# Helical minibinder substitutions against an Activator of Hsp90 ATPase homologue 1/2-like domain

## The two chains and the site

The target was the Activator of Hsp90 ATPase homologue 1/2-like C-terminal domain-containing protein, and the chain shown may be one domain of it. The binder was an 83-residue helical minibinder.

Target sequence: MSHSANGSIERTAEGGLVRFDRLLAFSIEDVWAAITEPARLSDWWPPFTAEITVDLRVGGKLVFVWPDTDFPTFEFTITGLEVPRLLEHTHASPGAWMRWELESTPEGTRLLATYFIPNQNVEMAIERGDIVGLHHSLDRLEPALSGHPAPWDNDAFDEIRAGYAKVENA

Starting design: MTPREEEIIDRLLGLLAEIVRQNPRVEPVLRFLRELRAAGAIDKEAVDNVMFRLVRRNAPKFTPDVRLALRALKELKEEIERR

Computed backbone of the complex, before any changes:
């Protein structure tokens, strides 16, 4: 359930909260490295290989660069950090943020990923496929953790999108 | 919309049409841009939206035509920013 499950979407007066709850059969240290180390992040998060830098401290930057392309640089500011269980940072849209929470379990690690989207941007983020993209990236996290990174898969992306459209609400 | 923006949009539509012939998965991106143009709704956010849709359907390998389309999208965004 947790690995392929759709994110839940909660609408509030301030915006939208998207949450993914995944159980990963890996240690908290392995999962933490996968979400904080540049070389590890590149295996699962971006849809194509980015040059990533991480200044892992509150106020530090998480930066994605695609040299030799016309795709824009993304720069996120780390706003919360408790190693190895909490990473929070800004996102590209003003006022948006992401939070990554890890909890060690007997079966491995529970990952709670939260993506907040301000009210004025919720519909655009849904139309742009941000939620579907995050879902697909999270599906790629376990292969990356196993040492066998999976590339971005356009058929999988389309299938995930169709799953959200059928439900229409969350 | 300025004449320069119209020129870039025409070029982009042509590039997307060619991309769709080789990769039908991209057809919704072409349709989306046509809808935006017809509605007079091409602003900076719309351009980003087209760009992300294009990337997500073509990643991780981009053909020369896709790279040209991304460049045209960047040019269009820059022209809109000059308003």
């Amino acid at each position: 359930m947790s690995h392929s499950a759709n994110g839940s979407i909660e609408r509030t007066a301030e915006g939208g909260l998207v949450r993914f709850d995944r159980l990963l059969a890996f240690s908290i240290e392995d999962v933490w490295a996968a979400i904080t180390e540049p070389a590890r992040l590149s295996d699962w998060w971006p849809p194509f290989t980015a040059e990533i830098t991480v200044d892992l401290r509150v106020g530090g930057k998480l930066v994605f660069v695609w040299p030799d392309t016309d795709f824009p640089t993304f720069e996120f500011t780390i706003t919360g950090l408790e190693v190895p269980r909490l990473l929070e940072h800004t996102h590209a849209s003003p006022g948006a943020w992401m939070r990554w929470e890890l909890e060690s379990t007997p079966e491995g690690t529970r990952l709670l990923a939260t993506y907040f989207i301000p009210n004025q941007n919720v519909e655009m983020a849904i139309e742009r496929g941000d939620i579907v993209g995050l879902h697909h990236s999270l599906d790629r996290l376990e292969p990356a953790l196993s040492g066998h990174p999976a590339p971005w898969d356009n058929d999988a992306f389309d299938e995930i999108r169709a799953g959200y459209a059928k439900v229409e609400n969350a | 919309m300025t004449p320069r923006e119209e020129e870039i949009i025409d070029r982009l539509l042509g590039l997307l049409a060619e991309i769709v012939r080789q990769n039908p998965r991209v057809e919704p991106v072409l349709r989306f841009l046509r809808e935006l143009r017809a509605a007079g709704a091409i602003d900076k956010e719309a351009v980003d939206n087209v760009m992300f849709r294009l990337v997500r359907r073509n990643a991780p390998k981009f053909t020369p035509d896709v790279r040209l389309a991304l460049r045209a999208l960047k040019e269009l965004k820059e022209e809109i920013e000059r308003r």

All structures and outcomes here were computed from modelled interfaces; none was measured in an experiment.

The target's site mixed greasy and charged surface. Target Pro47, Phe48, Phe71, Pro72, Phe74, Trp152 and Phe157 offered hydrophobic and aromatic contacts, while target Asp70, Glu127, Asp130, Asp155 and Asp158 supplied negative charge. In the starting model, helix 3 of the binder lay across much of this surface. Arg25 on helix 2 paired with target Asp155 and Asp158, and Arg71 and Lys74 on helix 4 both paired with target Asp70. Each step below was compared with the baseline, meaning the best design up to that point.

## Along helix 3

The first step was a single substitution on helix 3, alanine 46 to valine. It scored far above the starting design and became the baseline. Neither the alanine nor the valine had a steady contact with the target, so the interface contacts do not explain the large gain.

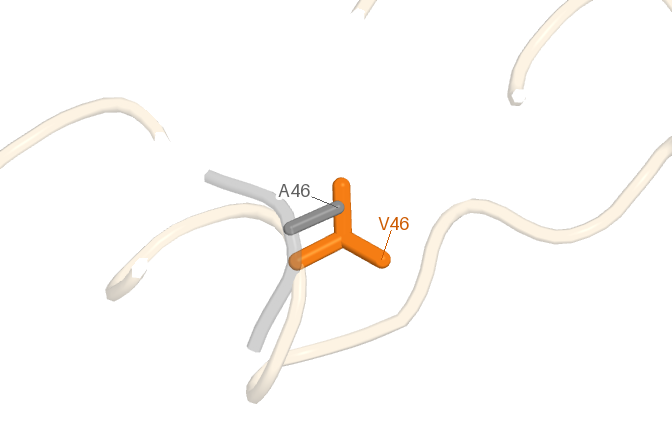
Alanine 46 to valine, with the old side chain in gray and the new one in orange; target residues are blue in these views, but none is close enough to be drawn here. Throughout, dashed lines are the polar contacts of just the one model drawn; the description keeps to bonds found in a majority of the models.

The next step joined three helix 3 substitutions: glutamate 45 to aspartate, asparagine 49 to glycine and arginine 56 to asparagine. The trio was predicted to bind far worse, and the baseline stayed. Before the change, Glu45 and Asn49 both rested against target Met124. Arg56 did more: its side chain formed a salt bridge with target Asp130, hydrogen-bonded to the backbone of target Arg128 and lay against target Trp152 and Phe157. The model of the variant was too uncertain for any replacement contacts to be read. All three new side chains were smaller, which may have cost contact, but the step cannot say which one mattered.

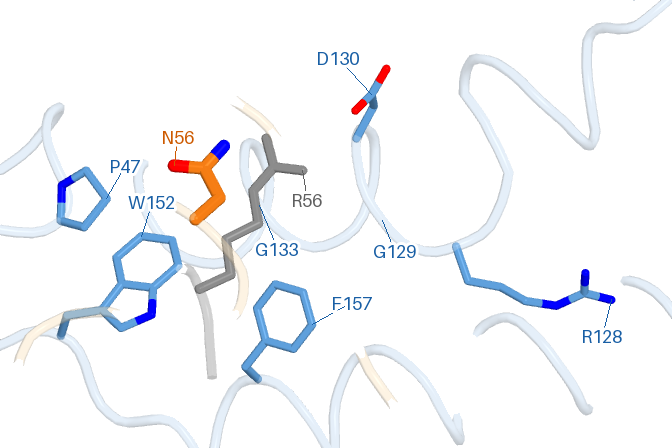
Arginine 56 to asparagine, with target Pro47, Arg128, Gly129, Asp130, Gly133, Trp152 and Phe157.

## The loop after helix 3, and helix 4

Here proline 60 became valine and phenylalanine 62 became proline, both in the loop, while lysine 74 on helix 4 became phenylalanine. The combination came out far behind in the prediction and was not kept. In the baseline, Pro60 sat against target Trp152, Phe62 against target Phe48, and Lys74 formed a salt bridge with target Asp70. No reliable placement was modelled for the variant. Losing the aromatic ring at 62 and the positive charge at 74 would both be plausible costs, though their shares cannot be separated.

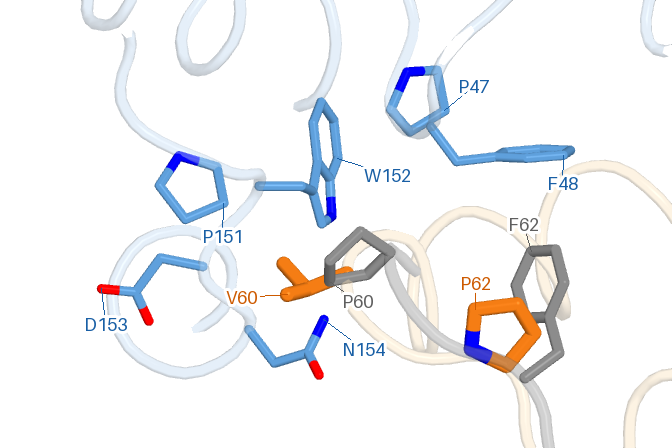
Proline 60 to valine and phenylalanine 62 to proline, laid onto the earlier design's pose, with target Pro47, Phe48, Pro151, Trp152, Asp153 and Asn154.

On helix 4, arginine 71 to valine was then tried alone. This substitution was predicted to be severely damaging, so the baseline was unchanged. Arg71 had packed against target Asp70 and formed a salt bridge with it. Valine carries no charge to answer that aspartate, which probably accounts for at least part of the loss; the variant's own contacts could not be modelled with confidence.

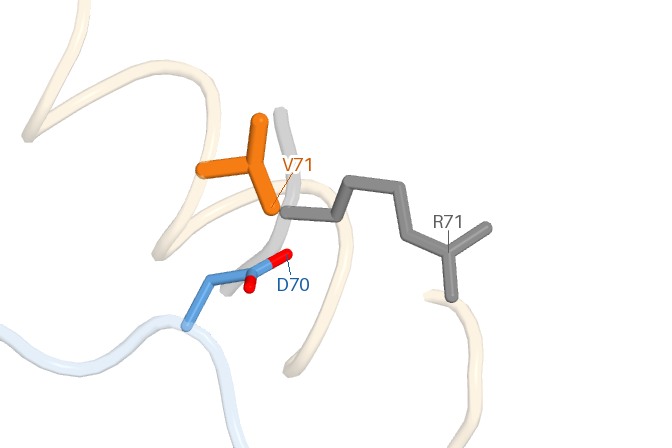
Arginine 71 to valine, with target Asp70.

## Arg56 and Lys74 taken singly

Arginine 56 to alanine put one helix 3 position to the test by itself. It scored far below the baseline, which was retained. The arginine side chain had reached target Asp130, the backbone of target Arg128, and the rings of target Trp152 and Phe157. Alanine is likely too short to replace those contacts, and the modelled complex lost its dependable arrangement.

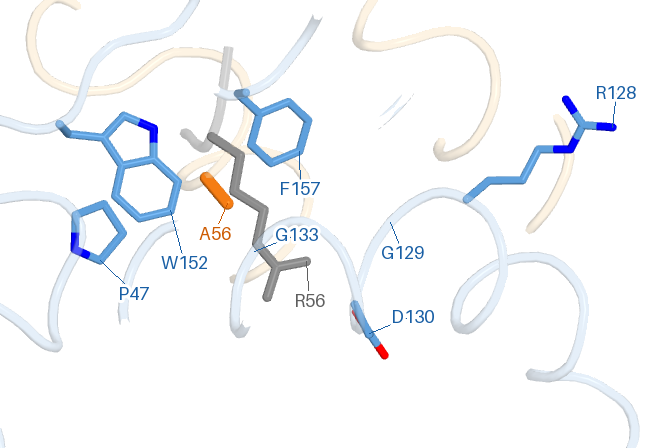
Arginine 56 to alanine, with target Pro47, Arg128, Gly129, Asp130, Gly133, Trp152 and Phe157.

Lysine 74 to glutamine followed on helix 4. It was predicted to diminish binding greatly, and the design went back to lysine. Lys74 had shared target Asp70 with Arg71, touching it and pairing with its charge. Glutamine is polar and of similar length but neutral, so the missing positive charge is the likeliest reason. No trustworthy pose remained from which to read the glutamine's contacts.

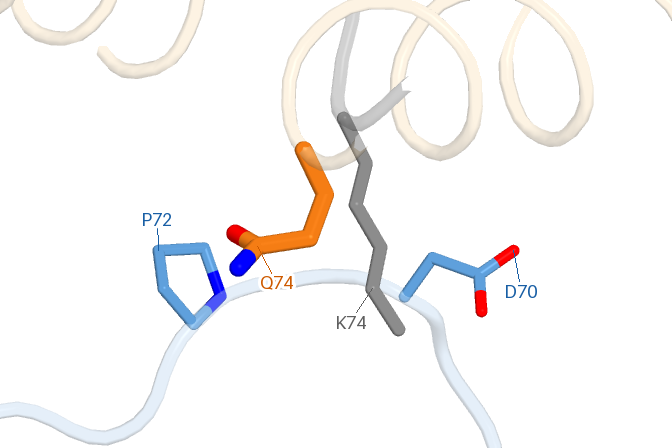
Lysine 74 to glutamine, with target Asp70 and Pro72.

## From Val55 to the loop

Three substitutions came together next: valine 55 to alanine, arginine 56 to isoleucine and proline 60 to valine. The set was predicted to bind far worse and was dropped. Val55 had nestled among target Pro47, Phe48 and Phe71, Arg56 had held its contacts around target Asp130 and Trp152, and Pro60 had touched target Trp152. The variant's position on the target was left unresolved. Less hydrophobic bulk at 55 and the loss of arginine's polar reach at 56 may both have contributed, but nothing in this step divides the blame.

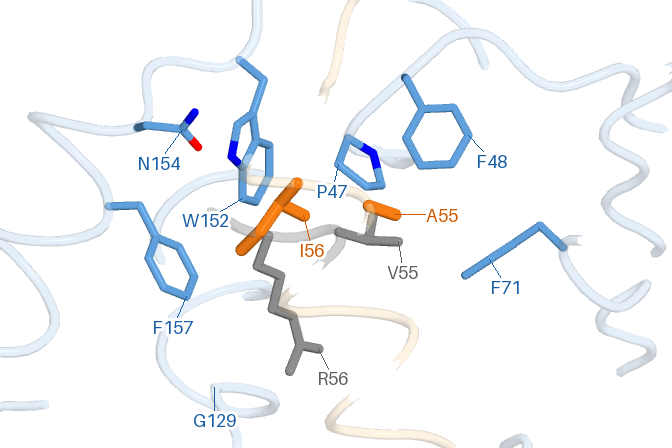
Valine 55 to alanine and arginine 56 to isoleucine, with target Pro47, Phe48, Phe71, Gly129, Trp152, Asn154 and Phe157.

In the loop, alanine 59 to phenylalanine was a single change. It came out far behind in the prediction, and alanine stayed. Ala59 had lain against target Pro47 and Trp152, while its backbone hydrogen-bonded to target Asn154. Although phenylalanine might seem suited to a greasy surface, it is much bulkier, and there was probably too little room for it. The model gave no settled pose for the variant.

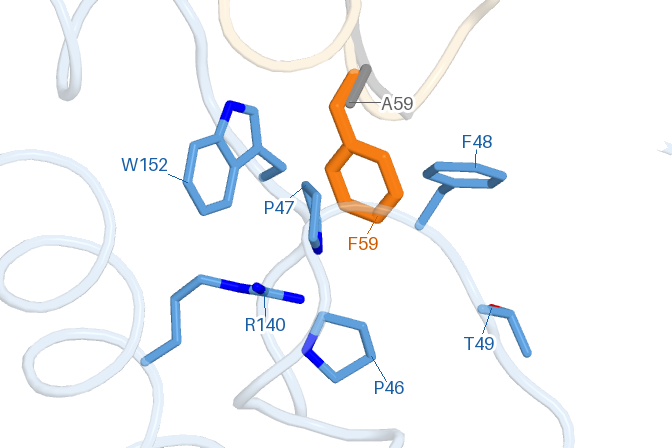
Alanine 59 to phenylalanine, laid onto the earlier design's pose, with target Pro46, Pro47, Phe48, Thr49, Arg140 and Trp152.

## Position 49

Asparagine 49 to valine returned to helix 3. It was predicted to bind better than the baseline and was carried forward. The asparagine had touched target Met124; the valine instead packed against target Glu127 and Arg128. Nearby, the binder's Arg53 gained a salt bridge with target Glu127 but gave up its packing on target Arg128, and Phe62 gained contact with target Thr69. A nonpolar side chain may simply pack more favorably here than a polar one.

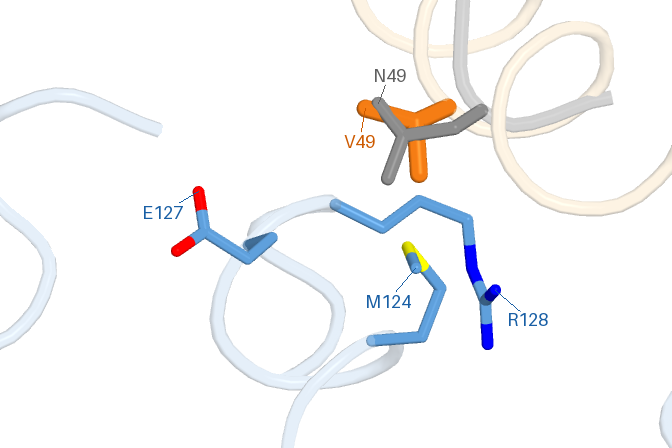
Asparagine 49 to valine, with target Met124, Glu127 and Arg128.

## Helix 2 and its neighbours

One step combined arginine 25 to tyrosine on helix 2, arginine 57 to tyrosine on helix 3 and alanine 59 to glutamate in the loop. Together they were predicted to be heavily damaging, and none was kept. Arg25 had formed salt bridges with target Asp155 and Asp158. Arg57 had a less clear role, since its side chain hydrogen-bonded to the backbone of target Ala170 but sat near the like charge of target Arg161. Ala59 had filled its small space by target Pro47 and Trp152. The variant could not be placed reliably. Removing the charge at 25 and adding bulk at 59 are both reasonable suspects, with no way to choose between them here.

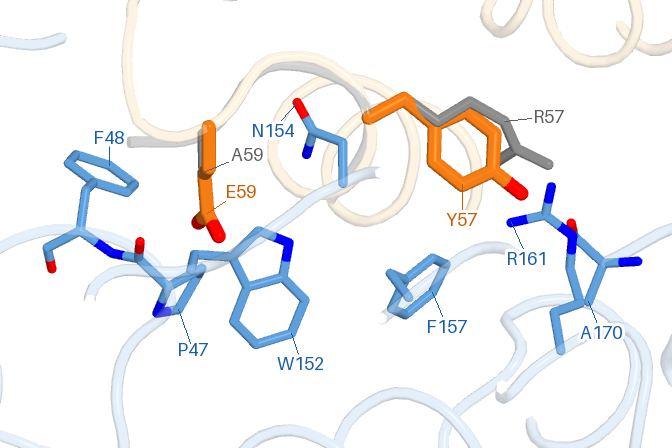
Arginine 57 to tyrosine and alanine 59 to glutamate, laid onto the earlier design's pose, with target Pro47, Phe48, Trp152, Asn154, Phe157, Arg161 and Ala170.

Then phenylalanine 32 and leucine 36 on helix 2 both became lysine, and arginine 57 became alanine. This group scored above the baseline and replaced it. Phe32 had only grazed target Glu127, whereas Lys32 formed a salt bridge with it. Position 36 had no steady target contact before or after. Alanine 57 removed the arginine from the neighbourhood of target Arg161, at the cost of the hydrogen bond to target Ala170. Arg53 lost its own salt bridge with target Glu127 and packed on target Arg128 instead. Better charge matching may underlie the gain, but the three substitutions were not separated.

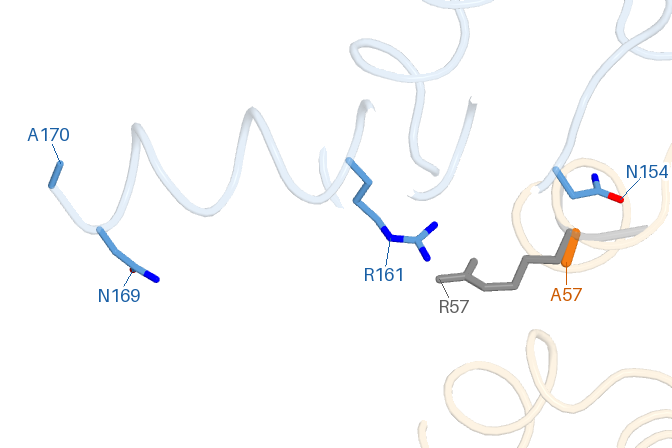
Arginine 57 to alanine, with target Asn154, Arg161, Asn169 and Ala170.

The following step changed lysine 32 to phenylalanine, alanine 57 to arginine and, on helix 4, lysine 77 to phenylalanine. It came out behind in the prediction, so the baseline held. Phe32 packed on target Glu127 but lost the salt bridge, which Arg53 took up instead. Arg57 was again close to target Arg161, and position 77 touched nothing steadily in either form. Poorer charge matching at 32 and 57 is a possible cause, though all three changes moved together.

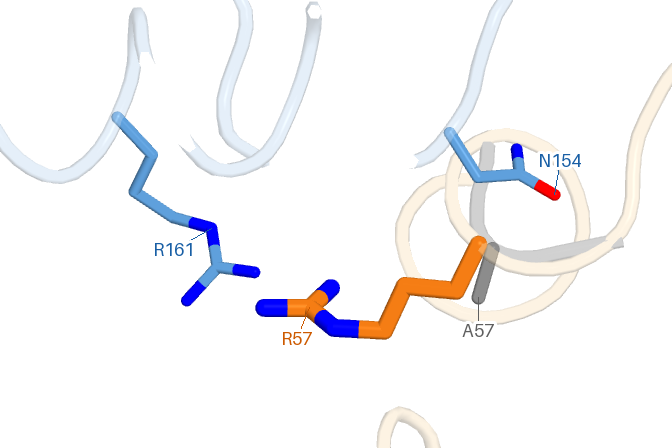
Alanine 57 to arginine, with target Asn154 and Arg161.

Arginine 25 to lysine and lysine 32 to tryptophan, both on helix 2, were next joined by leucine 70 to phenylalanine on helix 4. The trio scored far below the baseline and was set aside. Yet many contacts survived: Lys25 kept both salt bridges, with target Asp155 and Asp158, while losing the arginine's packing on target Asn154 and Asp158. Trp32 packed on target Glu127 and hydrogen-bonded to it, and position 70 still made only slight contact with target Asp70. The listed contacts do not readily explain so large a drop.

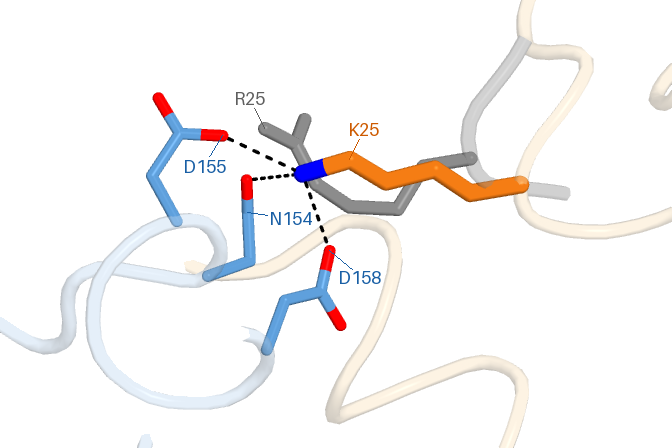
Arginine 25 to lysine, with target Asn154, Asp155 and Asp158.

## Position 56 and the loop again

Arginine 56 to tyrosine was tried alone. It was predicted to be tolerated, scoring about level with the baseline, which was left as it was. The tyrosine gave up the salt bridge with target Asp130 and the side-chain hydrogen bonds to the backbone of target Arg128 and Gly129. It still packed on target Trp152 and Phe157, added contact with target Gly129 and Gly133, and kept the backbone hydrogen bonds to target Trp152 and Asn154. Its large aromatic side chain may have offset the lost charge.

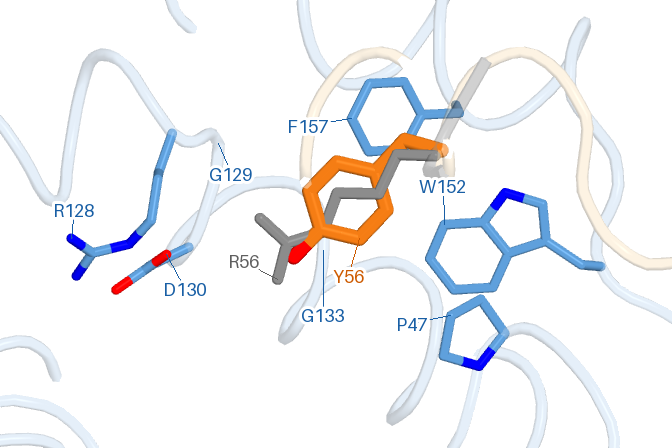
Arginine 56 to tyrosine, with target Pro47, Arg128, Gly129, Asp130, Gly133, Trp152 and Phe157.

Alanine 59 to glutamate was also tested by itself. It was predicted to bind far worse, and alanine remained. The small residue had packed on target Pro47 and Trp152 with its backbone bonded to target Asn154; no confident arrangement was modelled with glutamate. Its larger side chain was probably hard to fit in this space.

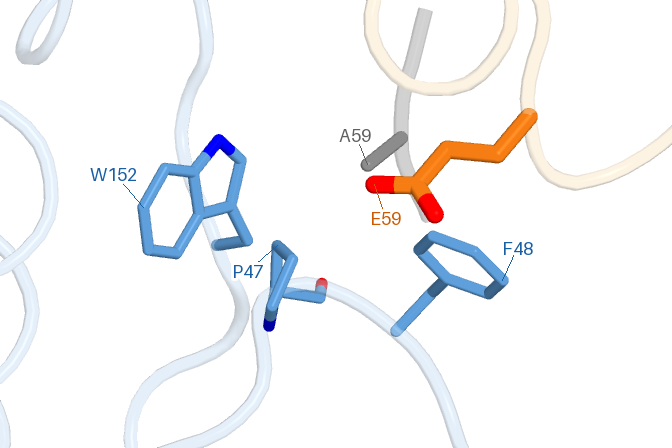
Alanine 59 to glutamate, with target Pro47, Phe48 and Trp152.

## The best design

The best design carried five substitutions relative to the start: phenylalanine 32 to lysine, leucine 36 to lysine, alanine 46 to valine, asparagine 49 to valine and arginine 57 to alanine. It scored far above the starting design, with a confidently modelled interface.

Best design: MTPREEEIIDRLLGLLAEIVRQNPRVEPVLRKLREKRAAGAIDKEVVDVVMFRLVRANAPKFTPDVRLALRALKELKEEIERR

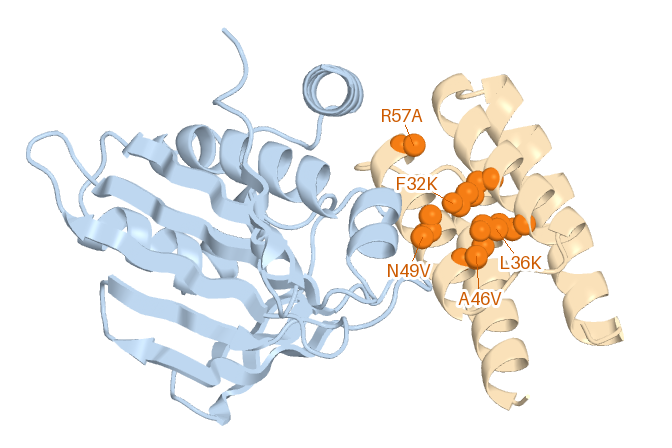
The whole final complex, with the target in pale blue, the binder in pale orange and the side chains that differ from the start as orange spheres.

## What this target wants from a binder

The predictions favored positive charge on helix 4 facing target Asp70. Arg71 and Lys74 both served there, and neutral replacements tried singly at either position were strongly unfavorable. Arg25 formed similar pairs with target Asp155 and Asp158, but it was changed only in groups, so its own weight is uncertain.

Position 56 called for a large side chain able to engage target Trp152 and Phe157. Arginine and tyrosine scored about equally, while alanine was far worse; asparagine and isoleucine also appeared in failing groups. Position 59 favored small alanine, and both phenylalanine and glutamate were poor there on their own.

Valine was favored at 49, beside target Glu127 and Arg128, and at 46, where the reason remains unclear. Lysine at 32 and alanine at 57 belonged to a favorable group, which hints at pairing with target Glu127 and keeping positive charge away from target Arg161, without proving either. Val55, Pro60 and Phe62 touched the target's hydrophobic patch, and changes to them occurred only in groups that scored far lower. Met51 and Phe52 also packed there, against target Phe71, but were never varied.

Overall, the predictions favor keeping the positive charges opposite target Asp70, a large side chain at 56 and a small one at 59. They advise against neutralizing 71 or 74, shrinking 56 to alanine or enlarging 59.